# Designing a minibinder for a Bacteroidota arylesterase

The target is an arylesterase from Bacteroidota, possibly a single domain of it.

Target sequence: MKNIIFFGDSLTAGHGLPAAASFPALIQRRLDEHPLPYRAYNYGVSGDTSAGGRQRLAAVLARHPVDVFVLALGANDGIRGIPVRETTHNLQFIIDAVKLHYPEAQLVLAGLEFPFDLGPLGGHRLAHYATEFKALFRTLAEKNSLPFVPFLLQGVLGRHDLNLADGVHPNAAGQKILAENVWQVLGPLLQQPVSS

Starting binder: MLEELKELLRKKLGMSKEEIEKFIKDFKKVVKYGNVDYPKLMEQLKKMSESELRGFVAIFKLKVKYPQMMELMSGKPINN

Computed backbone of the complex, before any changes:
């Protein structure tokens, strides 16, 4: 039995929903149905930034042997306008720490395009920030040779019927789509003959 | 001045008078430094589906809560 750590924010935690409706739990159901010998652990924390994730990382790595680590942080950094260099630095730290502690672990990075871009509403500075923010995830994935989920919220962002009343957190149907977006990358990785 | 935007929010999203007033108050802060092409913005907003426009408003409401993001959105001059 191998362990998958889902390390993220409110999107990973399944904010406002039963734990069973979160995309890590939905992925666990797929794993059971195949079957694939993996146990998923949900370490989503609502509101968490990359800095928040960095601060709690050591405790998570000490609690579980890690075979697969799915990193999905940065959305709150982008919403808050945290400098992209700071977000990049914190995510790189997390990647390095996981690799150091578990050299054989498979890391997957979940990215965000900057669909939080308000178009022409923001000025030159917001446009520059949005460009840098969008690029940081792919740059990290390429630099570290990570499997990459290019847009975690693909098909969900801006859809009233797929979000809770707050308009930004996926509802149960939206979480199913997040699970599919992640599975398109994660599923093939877990089904590869490790042979091992 | 912003009547077309108010009307769009009222008709397409069913926003209350109070909700629209709050949105417009924050919107004025964002456009304070003249960084927004309002005709172009309105053209883009009118093309949005109801679902897309709800998402735009929700994201806007969330971002205006954070001072660093407000500075980025408004283009407030840097005091160096």
């Amino acid at each position: 039995m191998k362990n998958i750590i889902f390390f993220g924010d409110s999107l990973t935690a399944g904010h406002g929903l039963p734990a069973a409706a979160s995309f890590p739990a939905l992925i666990q159901r797929r794993l059971d149905e195949h079957p694939l010998p993996y146990r998923a652990y949900n370490y989503g924390v609502s509101g968490d930034t990359s800095a928040g994730g960095r601060q709690r990382l050591a405790a998570v790595l000490a609690r579980h042997p890690v075979d697969v680590f799915v990193l999905a942080l940065g959305a709150n950094d982008g919403i808050r306008g945290i400098p992209v260099r700071e977000t990049t630095h914190n995510l790189q730290f997390i990647i390095d720490a996981v690799k150091l502690h578990y050299p054989e672990a498979q890391l997957v990075l979940a990215g965000l395009e900057f669909p939080f871009d308000l178009g022409p509403l923001g000025g030159h500075r917001l446009a520059h920030y949005a460009t840098e923010f969008k690029a940081l995830f792919r740059t990290l994935a390429e630099k570290n040779s990570l499997p990459f989920v290019p847009f975690l919220l693909q098909g969900v962002l801006g859809r009233h019927d797929l979000n809770l009343a707050d308009g930004v957190h996926p509802n149960a149907a939206g979480q199913k789509i997040l699970a599919e977006n992640v599975w398109q990358v994660l599923g093939p990785l877990l089904q590869q003959p490790v042979s091992s | 001045m912003l009547e077309e935007l108010k009307e769009l929010l009222r008709k397409k999203l069913g926003m209350s008078k109070e909700e629209i007033e709050k949105f417009i108050k924050d919107f004025k802060k964002v456009v304070k430094y003249g960084n927004v092409d309002y005709p172009k913005l309105m053209e883009q907003l009118k093309k949005m589906s109801e679902s897309e426009l709800r998402g735009f408003v929700a994201i806007f409401k969330l971002k205006v809560k954070y001072p660093q993001m407000m500075e980025l959105m408004s283009g407030k001059p840097i005091n160096n």

All structures and outcomes here are computed, not measured, and come from comparing predicted interfaces.

## Step 1

Q: Binder Val36 rests on target Leu121, while binder Met69 touches target Arg80, Gly81 and Leu126 and shares a backbone hydrogen bond with Arg80. What do Val36→Ile and Met69→Tyr do?

A: By the model, binding becomes far less likely, so the starting design remains the incumbent. No reliable pose emerges. A rigid ring may fit poorly where flexible methionine lay, though either substitution could be responsible.

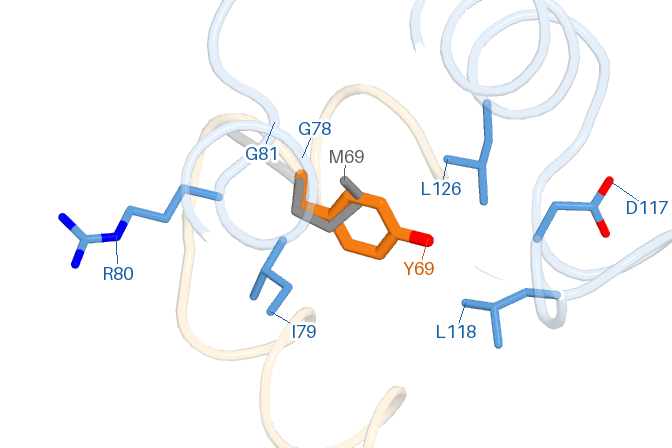
Met69→Tyr near target Arg80, Gly81 and Leu126, with the old side chain gray, the new one orange and target residues blue. Only one of the repeated predictions is pictured each time, with dashes for its possible hydrogen bonds; only those that persist from model to model count as bonds in the text.

## Step 2

Q: Phe56 lies against target Leu118 and Leu121, and Leu72 against target Arg125, Leu126 and Tyr129. How do Phe56→Tyr and Leu72→Phe fare?

A: The variant is predicted less likely to bind. Tyr56 hydrogen-bonds to the target's Leu118 backbone but leaves Leu121, and Phe72 trades target Arg125 for Gly81. Binder Lys63 and Met69 lose their hydrogen bonds, suggesting the added bulk unseats the binder.

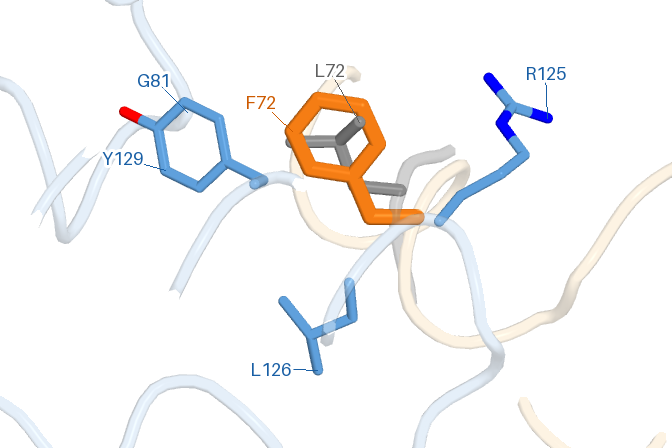
Leu72→Phe with target Gly81, Arg125, Leu126 and Tyr129.

## Step 3

Q: Ser51 hydrogen-bonds to the backbone of target His160, and Phe60 covers target Leu121. What follows from Ser51→Glu and Phe60→Met?

A: Modelled binding is much less likely, and the binder's placement is uncertain. Losing either the small hydroxyl or the broad hydrophobic ring could be the cause.

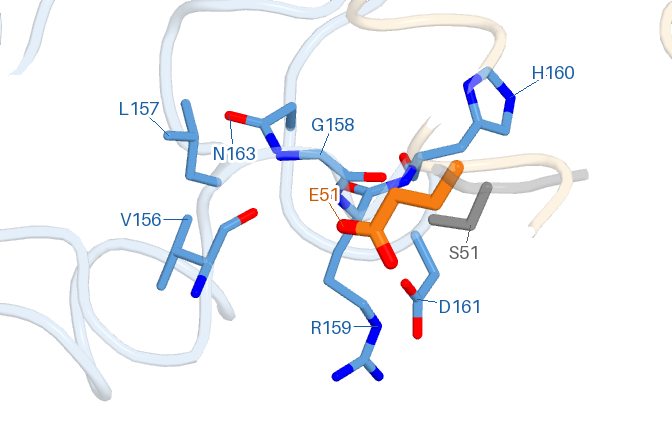
Ser51→Glu, overlaid on the earlier pose, near target Gly158, Arg159 and His160.

## Step 4

Q: Ile59 meets target Phe116 and Leu118, and Ile78 meets target Arg125. What about Ile59→Lys with Ile78→Val?

A: The model rates this less likely to bind. Both new residues only graze the target, and binder Lys63 loses its hydrogen bond. A charge probably suits the oily Phe116 patch poorly, and valine has less reach.

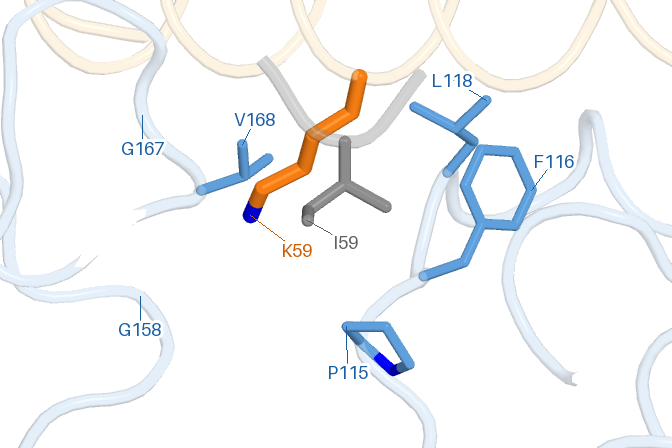
Ile59→Lys with target Phe116, Leu118 and Gly167.

## Step 5

Q: Tyr66 leans on target Ile79 and Arg80, and Met73 on target Leu126. Where do Tyr66→Val and Met73→Gln lead?

A: They leave the design far less likely to bind, by the model, with no dependable pose. Removing a ring and adding a polar amide may both weaken hydrophobic packing.

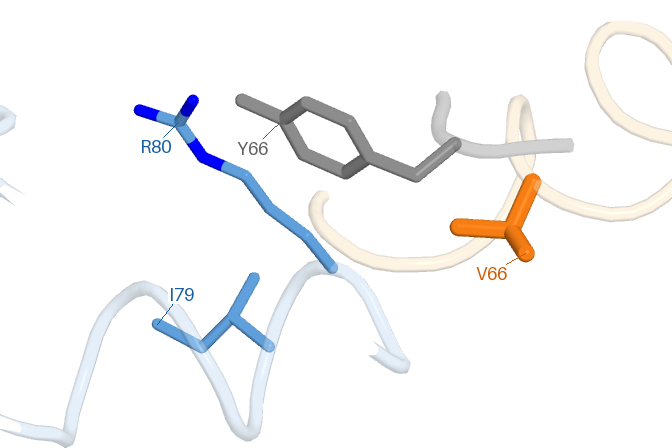
Tyr66→Val, overlaid on the earlier pose, beside target Ile79 and Arg80.

## Step 6

Q: Phe56 contacts target Leu118 and Leu121, and Leu62 contacts target Ile79. What if Phe56→Tyr comes with Leu62→Ala?

A: Binding is predicted about as likely as before, and the incumbent stays. Tyr56 again bonds to the target's Leu118 backbone, while Ala62 merely brushes target Ile79. The new bond may offset lost contacts, including binder Lys63's hydrogen bond.

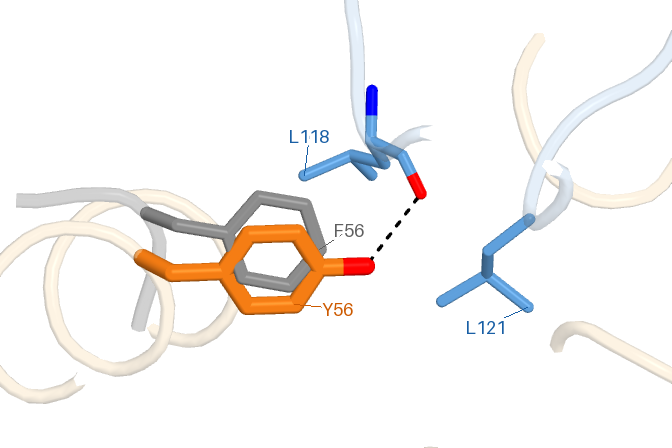
Phe56→Tyr with target Leu118 and Leu121.

## Step 7

Q: Met73 touches target Leu126, and Gly75 skims target Arg125. What comes of Met73→Leu and Gly75→Phe?

A: Predicted binding grows less likely. Leu73 switches to target Leu118, and Phe75 settles on target Arg125 as binder Ile78 leaves it. The ring seems to replace a contact instead of adding one.

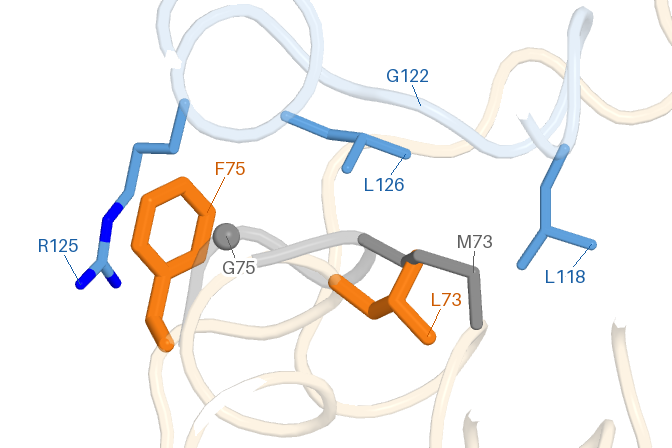
Met73→Leu and Gly75→Phe with target Leu118, Arg125 and Leu126.

## Step 8

Q: Lys63 lies on target Phe116 and hydrogen-bonds to its backbone, while Tyr66 touches target Ile79 and Arg80. How does the model judge Lys63→Met and Tyr66→His?

A: It finds the variant far more likely to bind, and both substitutions enter the incumbent. Met63 reaches target Leu126, and His66 keeps tyrosine's partners. Binder Asp37 and Gln44 gain hydrogen bonds to the backbones of target Pro120 and Asp117, and binder Met48 meets target Phe116. Removing a charge from hydrophobic surroundings may allow this reseating, though neither substitution is tested alone.

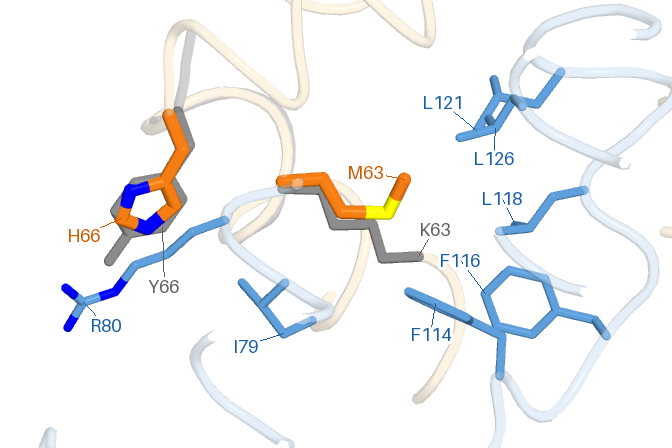
Lys63→Met and Tyr66→His with target Ile79, Arg80, Phe116 and Leu126.

## Step 9

Q: Met63 now touches target Leu126, and Lys76's backbone hydrogen-bonds to target Arg125. What happens with Met63→Leu and Lys76→Gln?

A: The design is much less likely to bind, by the model. Leu63 turns to target Ile79 and Phe116, Gln76 loses the bond, and the new contacts of binder Asp37, Gln44 and Met48 vanish. Methionine's unbranched reach may matter beyond its hydrophobicity.

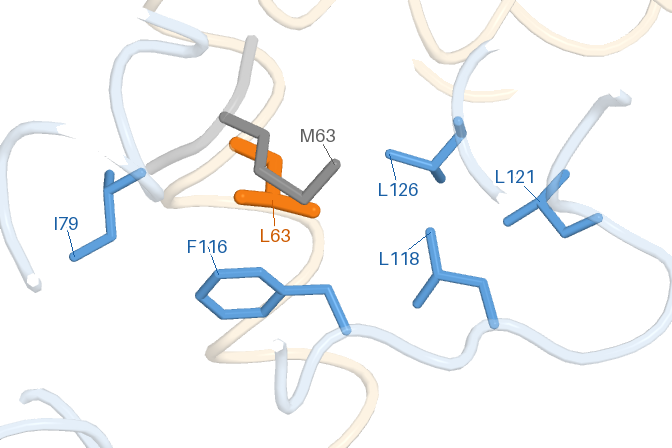
Met63→Leu with target Ile79, Phe116 and Leu126.

## Step 10

Q: Met69 spans target Arg80, Gly81, Leu126 and Tyr129, and Leu72 shares Gly81 and Tyr129. What do Met69→Glu and Leu72→Ala bring?

A: The predicted chance of binding falls sharply. The pose shifts: Glu69 touches only target Arg80, without the backbone bond, and Ala72 has no stable partner. Opposite charges apparently cannot replace the lost hydrophobic cover.

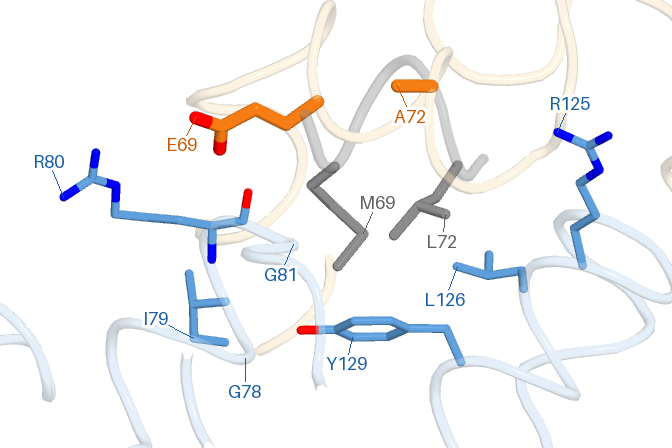
Met69→Glu and Leu72→Ala with target Arg80, Gly81, Leu126 and Tyr129.

## Step 11

Q: Asp37 shares a backbone hydrogen bond with target Pro120, and Leu72 touches target Gly81 and Tyr129. How do Asp37→Asn and Leu72→Ile compare?

A: Binding is about equally likely in the model, so neither is kept. Asn37 preserves the bond, which uses no side-chain atoms. Ile72 adds target Arg125 and Leu126, perhaps offset by binder Met69 no longer packing against target Arg80.

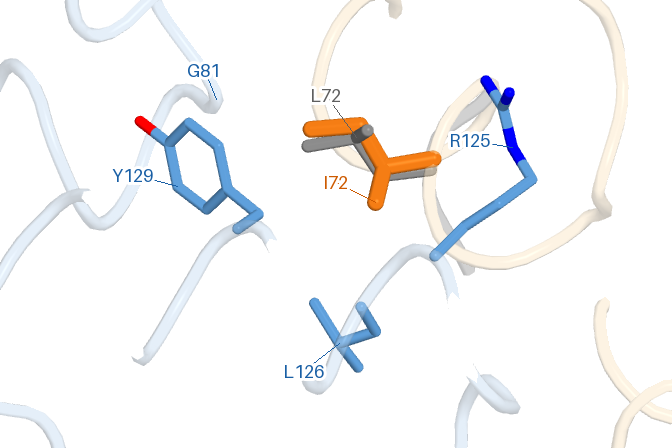
Leu72→Ile with target Gly81, Arg125, Leu126 and Tyr129.

## Step 12

Q: Lys40 rests on target Pro120, and Gln68 on target Gly81. What is the effect of Lys40→Tyr and Gln68→Asn?

A: By the model, this design is far less likely to bind. Both residues keep their partners, yet the Asp37, Gln44 and Met48 contacts gained in step 8 disappear. Tyrosine might crowd that region, but the local contacts offer no clear explanation.

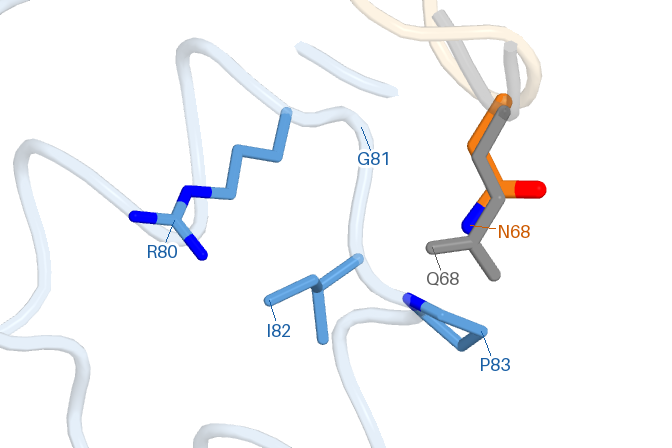
Gln68→Asn with target Arg80, Gly81 and Pro83.

## Step 13

Q: Gly55 grazes target Gly158, and Gln68 sits on target Gly81. What results from Gly55→Ala and Gln68→Leu?

A: The modelled likelihood of binding hardly moves, and the incumbent stands. Ala55 makes only light contacts, and Leu68 keeps target Gly81, suggesting that position 68 needs no amide.

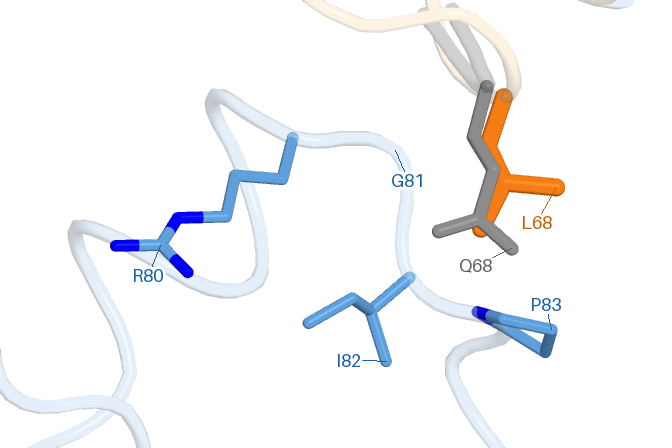
Gln68→Leu with target Arg80, Gly81 and Pro83.

## Step 14

Q: Val36 skims target Pro120 and Leu121, and Phe56 now lies on target Phe116. What of Val36→Ala with Phe56→Tyr?

A: The pair makes predicted binding far less likely. Ala36 meets target Leu121, Tyr56 moves to target Leu118, and binder Asp37 loses its backbone bond. This partial return to the starting arrangement may explain the drop.

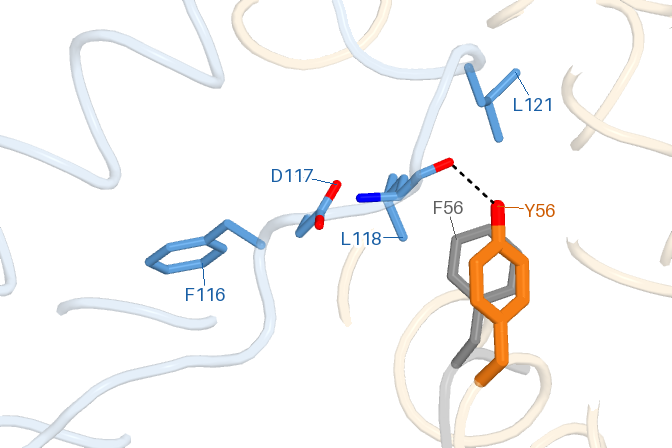
Phe56→Tyr with target Phe116, Leu118 and Leu121.

## Step 15

Q: Arg54 touches target His160, and Phe56 touches target Phe116. How does Arg54→His go with Phe56→Tyr?

A: Binding is less likely, according to the model. His54 keeps its partner, but Tyr56 bonds to the target's Leu118 backbone, and the Asp37, Gln44 and Met48 contacts go. Tyrosine's pull toward Leu118 seems tolerable in the starting arrangement but at odds with the newer one.

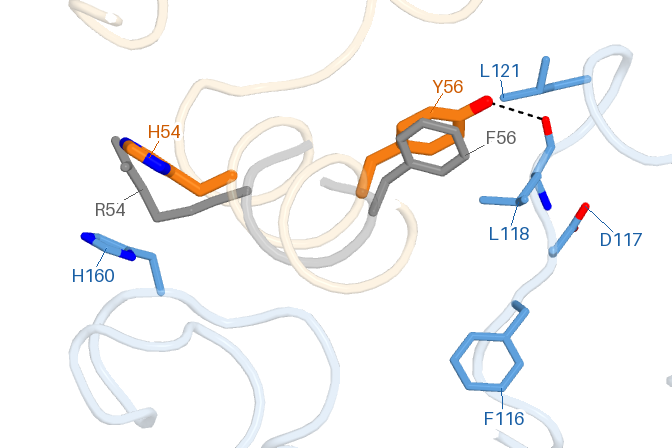
Phe56→Tyr and Arg54→His with target Phe116, Leu118 and His160.

## Step 16

Q: Ser51 now lies against target Arg159, and Gly55 grazes target Gly158. What do Ser51→Pro and Gly55→Ala do together?

A: The variant is predicted more likely to bind and becomes the incumbent. Pro51 keeps target Arg159, Ala55 reaches target Leu157, and binder Arg54 adds target Gly158. Proline near a helix's start and alanine within it may steady that helix. Ala55 brought no net gain in step 13, so proline or the combination may be what counts.

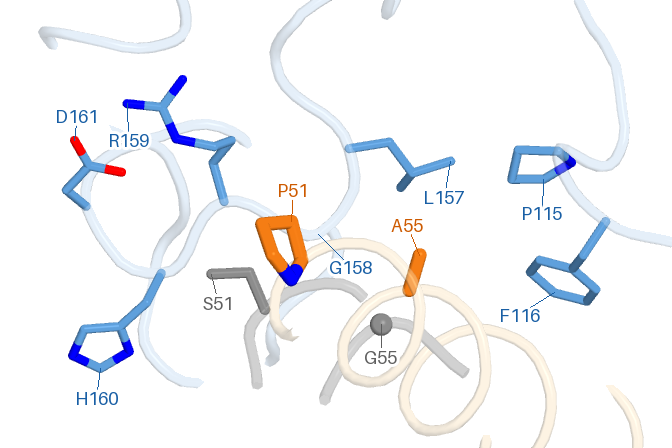
Ser51→Pro and Gly55→Ala with target Leu157, Gly158 and Arg159.

## What this target wants

The best design carries Ser51→Pro, Gly55→Ala, Lys63→Met and Tyr66→His, and the model finds it far more likely to bind than the start.

Final binder: MLEELKELLRKKLGMSKEEIEKFIKDFKKVVKYGNVDYPKLMEQLKKMSEPELRAFVAIFKLMVKHPQMMELMSGKPINN

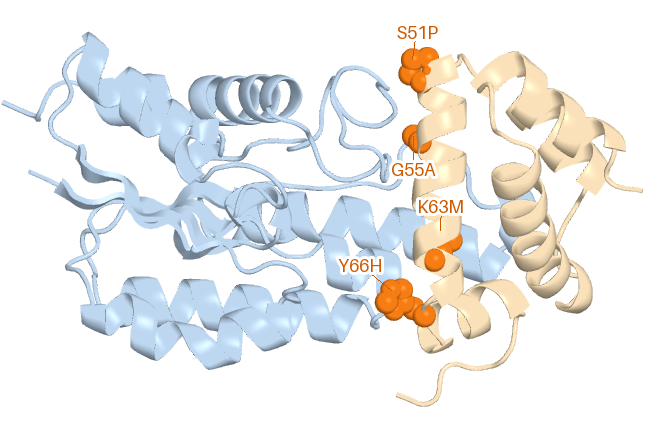
The final complex, with the target pale blue, the binder pale orange and the changed side chains as orange spheres.

Because substitutions came in pairs, advice on single positions is inference. The predictions favor a hydrophobic centre: binder Met48, Phe56 and Ile59 on target Phe116, Phe60 on target Leu121, and flexible methionines at 63, 69 and 73 around target Leu126. They also favor a ring at binder 66 beside target Ile79 and Arg80, leucine or isoleucine at 72, and compact Pro51 and Ala55 against the target's Leu157–Arg159 loop.

Hydrogen bonds appear to secure the edges, linking binder Asp37, Gln44, Met69 and Lys76 to target Pro120, Asp117, Arg80 and Arg125, respectively. The predictions argue against charges at binder 59, 63 or 69, tyrosine at 56 in the final arrangement, and substitutions that break the backbone bond to target Pro120.